Nanobody design against a Planctomycetota DCD domain-containing protein

The target is a DCD domain-containing protein from Planctomycetota, possibly one domain of it: MTSQTFIFECSSSTYLDCVEKNLFGSNKPWPLEIKTGDYLLLHHYEIGGLLGLWQATSNGGKNLVPKVWGGKFPYQVKVKLVIPKVTDVPKSVLKKLGIDAAIGRFDNCVDEDTAEDLIRSLLGAAS

The starting nanobody, numbered sequentially rather than by an antibody scheme, is: EVQLVESGGGLVQAGGSLRLSCVASGITISDNVMAWYRQPPGNERDWVATIWRTKTSYADSVKGRFTVSRDNAKNTLYLQMNSLEPEDTATYYCWDLTNNIWGQGTLVTVSS

Co-folded model of the target and the binder:
Amino acid sequence: MTSQTFIFECSSSTYLDCVEKNLFGSNKPWPLEIKTGDYLLLHHYEIGGLLGLWQATSNGGKNLVPKVWGGKFPYQVKVKLVIPKVTDVPKSVLKKLGIDAAIGRFDNCVDEDTAEDLIRSLLGAAS
Amino acid sequence: EVQLVESGGGLVQAGGSLRLSCVASGITISDNVMAWYRQPPGNERDWVATIWRTKTSYADSVKGRFTVSRDNAKNTLYLQMNSLEPEDTATYYCWDLTNNIWGQGTLVTVSS
């Protein structure tokens, strides 16, 4: 089995903690499946872009950093930024992930083909 | 040496306007995700506005009153603030989200 790729959502208001605490979080338990070394994507839903390629520096866990985001996102993983590139997320990829154009919710694990498409877009992005 | 330097803050009466500037040196910000945050006295930093390329987004509390823009030729980020209210009083910071670099801030005080 190939490793899974996970994608997290952020807003401008939650992005500060992601960078300052090197932490991603979700209100759903799927991050518990993340293992150290897994690759992660961060989608900023307000601007519609991927903010870098990240890598897990811990296994996923509950409340790794207590009370971050007021406790609203307790399923967490420690992370580091690997590639500081930003790219758009194509509409075709959003539709494949089942994302409502108004909300952009796909905070979850993605299939390998989708992950490759997203990572390829990120690596090929002109800065 | 990389710097973001904000200016344009000051004292203004409610209903007034100010334009903040953030001049970048040592980096080019044209393709970066840039944002304005503010810290009201005694409070945590709050997000205000974000810009990347032509895409912008705003906190609900400032929509329709504030406009973020960028002049790539001058390597400068702007925040036009209209219809200011006392609750807009804060130190305003620009932030290069791509490189994680903050400015030192400029104080805006809105009197009633």

Nothing here is measured in an assay; all structures and effects on binding are a model's predictions.

Trial 1 makes D31->Y + K55->F + L97->V + N100->F across the binder's three CDRs. The starting design has no reliable placement on the target, so the old contacts are unknown. The combination is predicted to reduce affinity. The variant cannot be placed either, and no single replacement can be blamed.

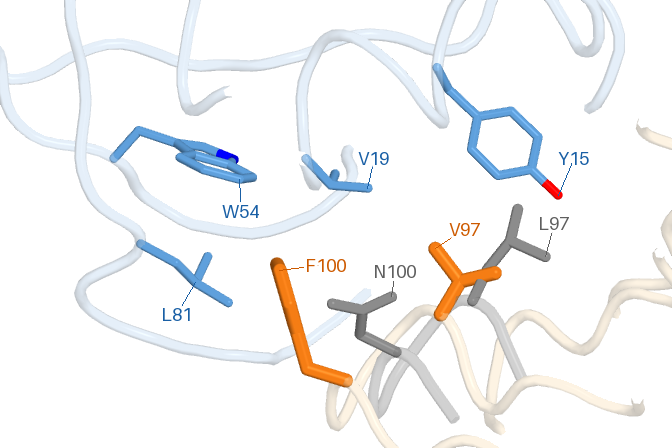
N100->F and L97->V are shown near target Y15, V19, W54 and L81, with old side chains gray, new ones orange and target residues blue. Each close-up shows one of several predicted models, with close polar atoms joined by dashes; some don't hold up in repeat predictions, and the text doesn't count them.

Trial 2 makes L97->K in CDR3, again with no known contacts. Predicted binding moves downward. The pose remains uncertain, so contacts offer no explanation.

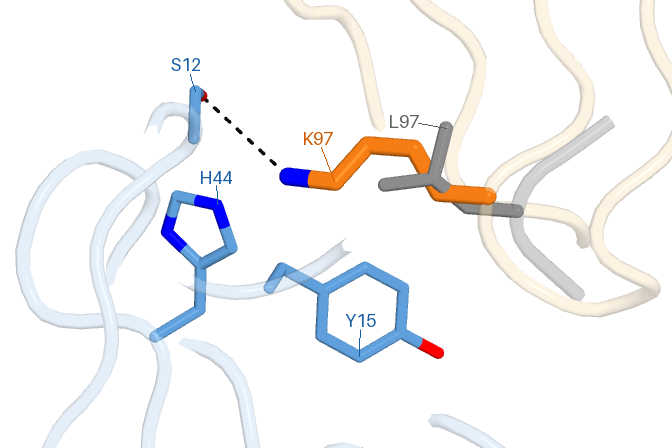
L97->K is shown near target S12, Y15 and H44.

Trial 3 makes K55->R in CDR2 of the still unplaced starting design. The variant is predicted to bind tighter and becomes the running best. A pose now emerges, with R55 resting against target I47, hydrogen bonding to its backbone and forming a salt bridge with target D88. Lysine has the same charge, so the gain probably comes from arginine's longer reach and its ability to donate hydrogen bonds to both partners.

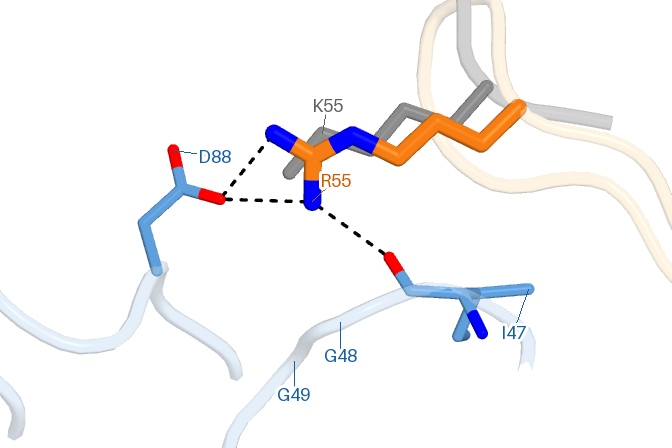
K55->R is shown near target I47, G48, G49 and D88.

Trial 4 makes T98->Q at a CDR3 residue that touches target V86. The variant is expected to bind about as strongly as the running best and is not kept. Q98 still touches V86, and added hydrogen bonds, from binder T50 to target Y15 and binder W102 to target E20, bring no evident benefit.

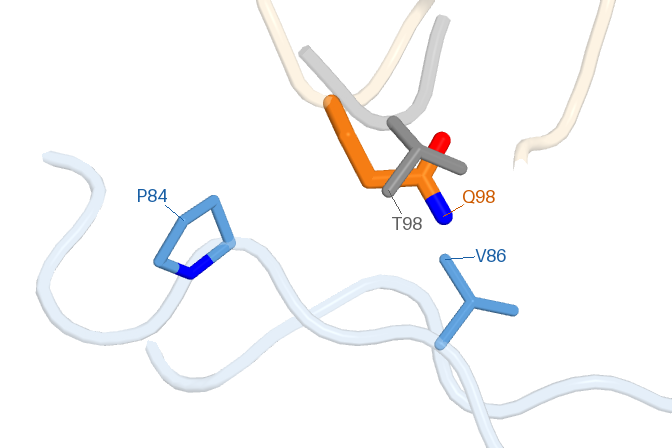
T98->Q is shown near target P84 and V86.

Trial 5 makes V33->W + T50->L + R55->W + T98->W. Beforehand, V33 touches target I47 and V86, T50 hydrogen bonds to target S12, R55 links target I47 and D88, and T98 meets target V86. The target is predicted to be bound far worse. No dependable pose remains. Crowding by three tryptophans and loss of the arginine are plausible causes that this trial cannot separate.

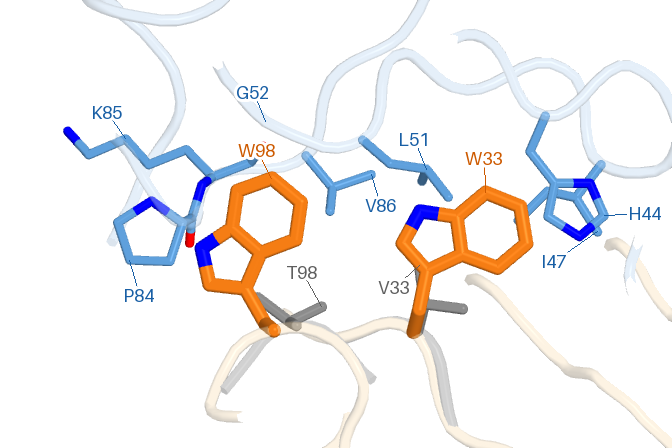
T98->W and V33->W are overlaid on the earlier pose, near target I47, L51, P84 and V86.

Trial 6 makes R55->F alone, at the link to target I47 and D88. This is modelled as a strongly affinity-reducing change. The binder has no clear placement, probably because a phenyl ring supplies neither the hydrogen bond nor the charge.

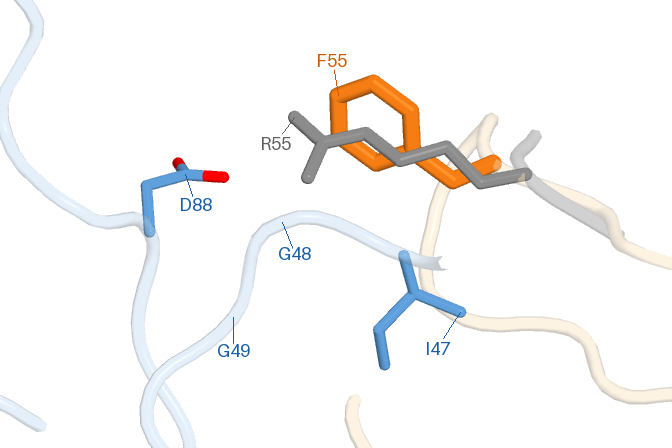
R55->F is shown near target I47 and D88.

Trial 7 makes R55->Y at the same link. Predicted binding falls sharply. The pose is again uncertain, suggesting that a hydroxyl on a rigid, neutral ring cannot stand in for arginine's guanidinium group.

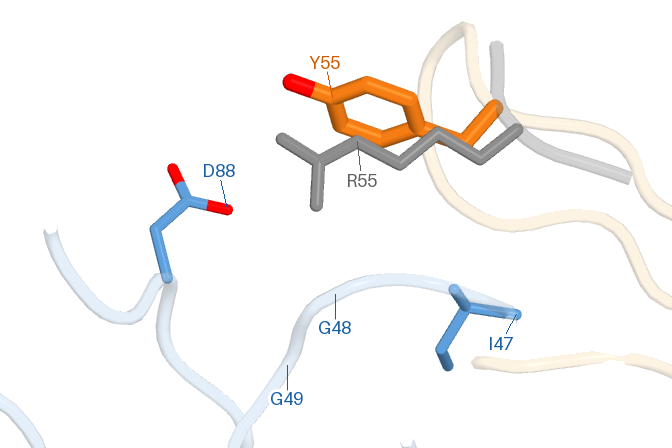
R55->Y is shown near target I47 and D88.

Trial 8 makes W52->N in CDR2, where tryptophan lies against target I47, G49, V86, T87 and D88. The variant is predicted to bind far more weakly than the running best. It cannot be placed reliably, and asparagine is probably too small and polar to cover this broad, partly hydrophobic patch.

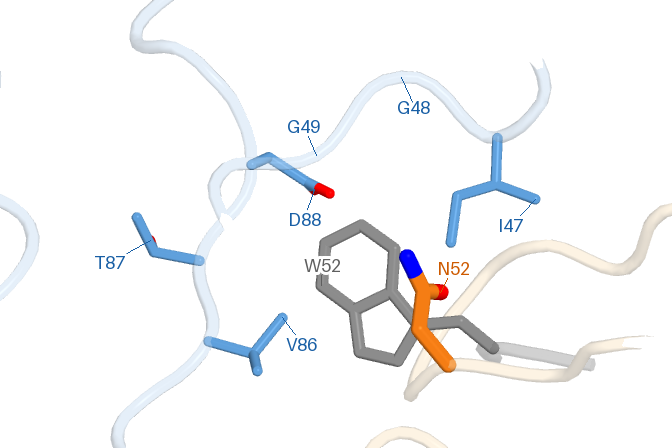
W52->N is shown near target I47, G49, V86, T87 and D88.

Trial 9 makes L97->S, where leucine touches Y15 on a target helix. The variant is expected to bind more strongly and is carried forward alongside R55. S97 keeps the contact and adds a hydrogen bond to Y15. Given the earlier lysine result, the site seems to suit a small, neutral hydrogen-bonding group rather than polarity in general.

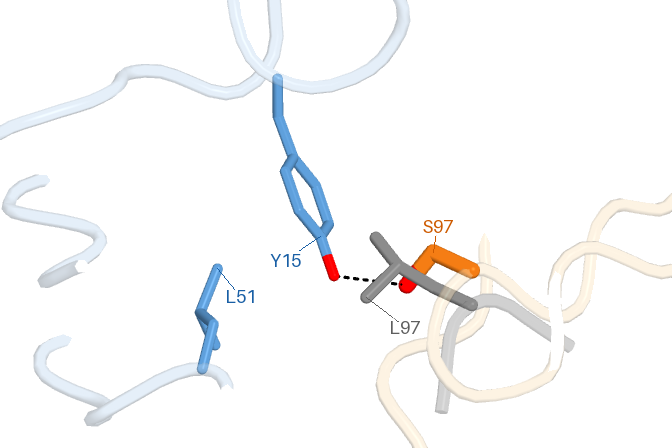
L97->S is shown near target Y15 and L51.

Trial 10 makes S57->G in CDR2, where serine hydrogen bonds to target S12. The target is predicted to be bound much worse. The pose becomes uncertain, perhaps because glycine both removes a polar side chain and loosens the backbone near binder R55.

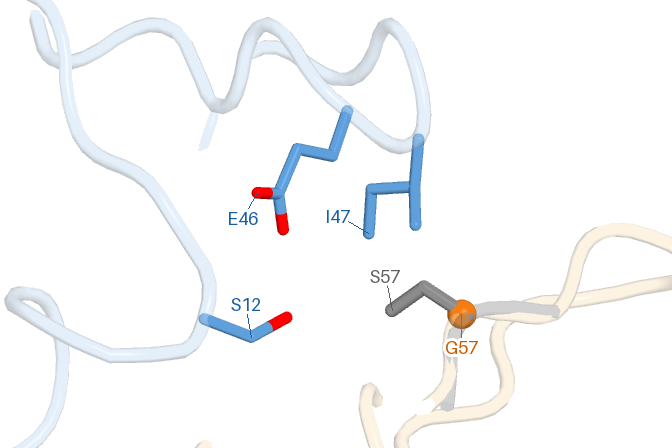
S57->G is shown near target S12, E46 and I47.

Trial 11 makes R55->G, removing the side chain that reaches target I47 and D88. Computed affinity is greatly reduced. G55 makes no lasting contact, and binder W52 leaves target G49, V86 and T87 while gaining target E46. The arginine may therefore also help keep the tryptophan seated.

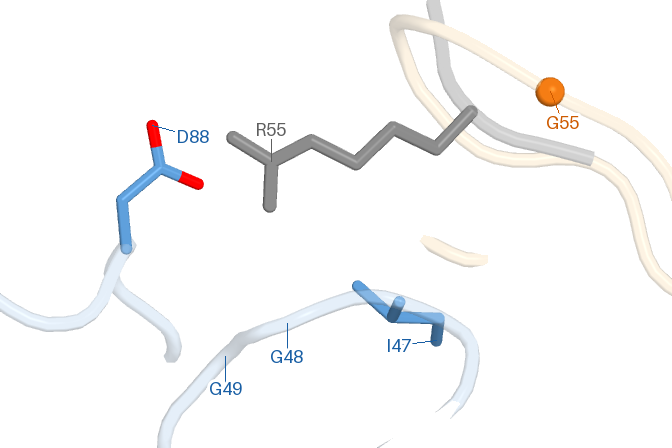
R55->G is shown near target I47 and D88.

Trial 12 makes R55->N, starting from those same contacts. The predicted direction is downward. N55 still touches target I47 and hydrogen bonds to its backbone, but lacks the salt bridge to target D88. The loss is milder than with glycine, suggesting that both the I47 contacts and the charge pairing contribute.

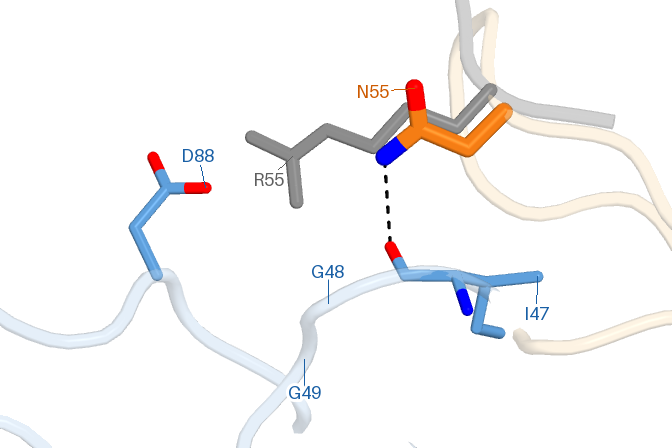
R55->N is shown near target I47 and D88.

Trial 13 makes T50->Q + W52->Y + R55->D + S97->P. In the running best, T50 meets target S12 and I47, W52 covers the patch around target V86, R55 links target I47 and D88, and S97 hydrogen bonds to target Y15. The variant is predicted to bind far more weakly. Q50 hydrogen bonds to target S12 and H44, and Y52 to the backbone of target T87 and D88. However, D55 only grazes I47, and P97 touches Y15 without a hydrogen bond. These losses, with possible repulsion between binder D55 and target D88, may outweigh the new bonds.

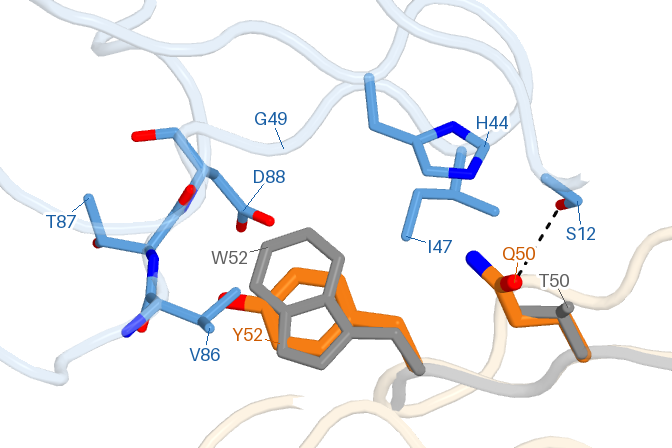
W52->Y and T50->Q are shown near target S12, H44, I47, T87 and D88.

Trial 14 makes R55->H at the contact with target I47 and D88. The variant is expected to bind much less strongly than the running best. It has no settled pose, and histidine, shorter and mostly neutral, probably cannot bridge the two partners.

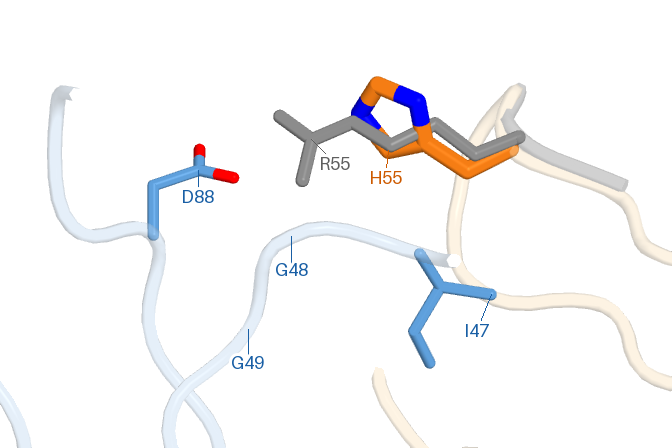
R55->H is shown near target I47 and D88.

Trial 15 makes N100->F alone in CDR3, where asparagine touches target V19. The target is predicted to be bound worse. F100 reaches target W54 and L81 as well as V19, but binder S57 loses its hydrogen bond to target S12, and binder S97 now bonds to target Y15 through its backbone instead of its side chain. The ring may gain packing at the cost of polar geometry elsewhere.

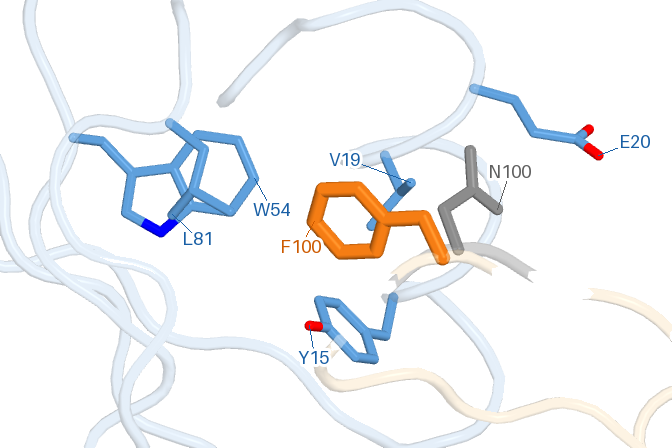
N100->F is shown near target Y15, V19, W54 and L81.

Trial 16 makes T50->I in CDR2, where threonine hydrogen bonds to target S12 and touches target I47. The replacement is predicted to enhance affinity and is kept. I50 nestles against target Y15, H44 and I47. Burying a nonpolar side chain there appears to outweigh the loss of hydrogen bonds to S12 from binder positions 50 and 57.

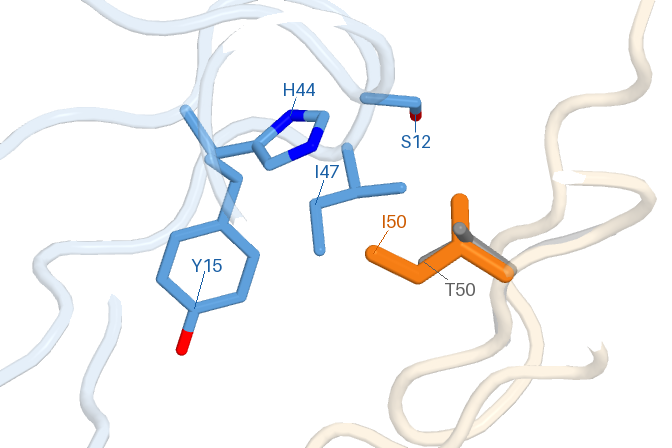
T50->I is shown near target S12, Y15, H44 and I47.

Trial 17 makes S57->N, where serine now hydrogen bonds to target E46. Predicted binding shows no clear shift, and the running best stands. N57 lies against E46 and hydrogen bonds to both it and target S12. The cost of taking the amide out of water may offset the added bond.

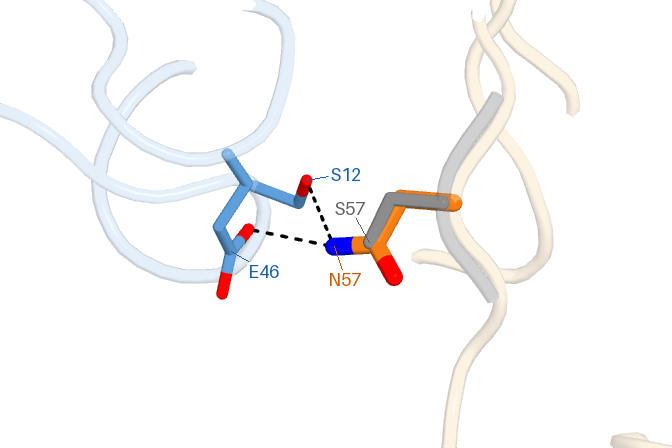
S57->N is shown near target S12 and E46.

Trial 18 makes M34->I + S57->N + T98->L + N99->R. M34 in CDR1 and N99 in CDR3 have no persistent target contacts, S57 bonds to target E46, and T98 only brushes target L81, P84 and V86. The variant is predicted to bind tighter, and all four replacements are kept. L98 fits against target L51, L81, P84, K85 and V86, while R99 hydrogen bonds to the P84 backbone. N57 repeats its contacts from the previous trial, I34 stays off the interface, and binder D31 picks up target A126. Since S57->N alone is about neutral, the CDR3 pair is the likeliest source of the gain, though neither is isolated and an indirect effect of I34 is possible.

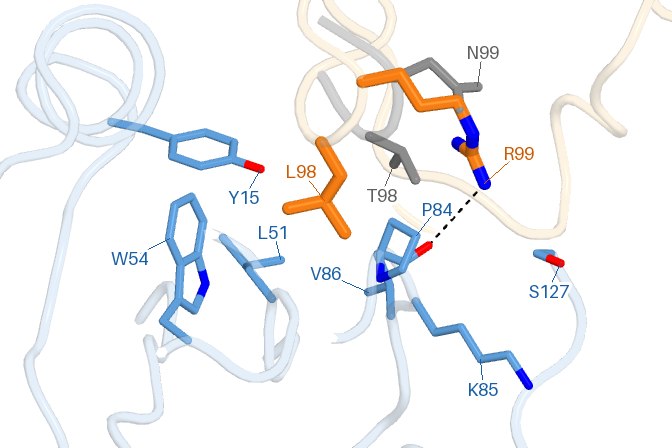
T98->L and N99->R are shown near target L51, P84, K85 and V86.

Trial 19 makes N57->F, replacing the amide that bonds to target S12 and E46. The variant is expected to bind far less strongly than the running best. The binder adopts a different pose, with F57 against target E116, I119, R120 and L123. The original polar site probably cannot accommodate a bulky ring with no hydrogen-bonding group.

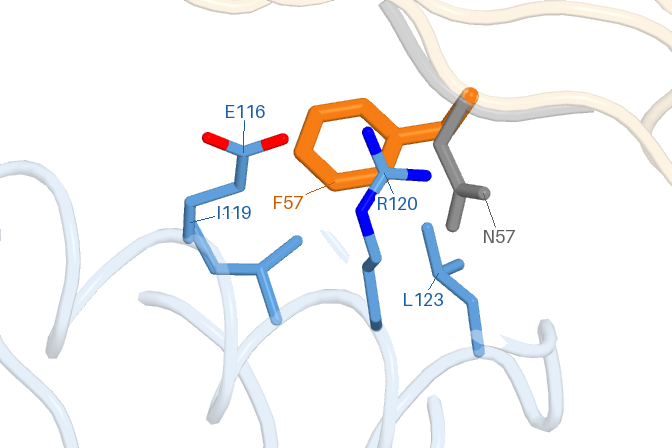
N57->F is shown near target E116, I119, R120 and L123, with the earlier binder overlaid on the variant's pose.

The overall best is the trial 18 design, carrying M34->I + T50->I + K55->R + S57->N + L97->S + T98->L + N99->R. It has a confidently modelled interface and is predicted to bind far better than the start. Its sequence is: EVQLVESGGGLVQAGGSLRLSCVASGITISDNVIAWYRQPPGNERDWVAIIWRTRTNYADSVKGRFTVSRDNAKNTLYLQMNSLEPEDTATYYCWDSLRNIWGQGTLVTVSS

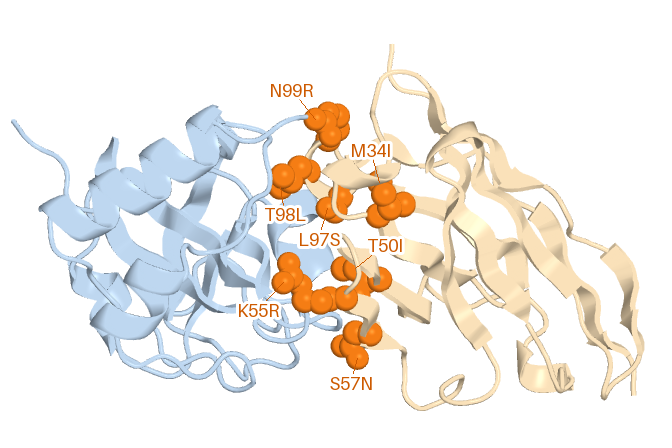
The final complex is shown with the target pale blue, the binder pale orange and side chains that differ from the start as orange spheres.

Against this target, the predictions favor a binder anchored through CDR2. Arginine at 55 joins the backbone of target I47 to target D88 and outperforms every alternative tried, including lysine. Tryptophan at 52 covers target I47, V86 and T87, and isoleucine at 50 supplies nonpolar packing against target Y15 and I47. Position 57 does best with a small polar side chain, serine or asparagine, facing target S12 and E46.

In CDR3, the predictions favor serine at 97 for its hydrogen bond to target Y15 and, less certainly, leucine at 98 and arginine at 99 around target P84. Binder Y37, W95, N100 and W102 line the target helix bearing L16 and V19, although only N100 is tested among these. The predictions argue against replacing R55, shrinking W52, or placing glycine or phenylalanine at 57, lysine at 97 or phenylalanine at 100. They also caution against counting extra contacts as progress when those contacts come at the expense of the existing anchors.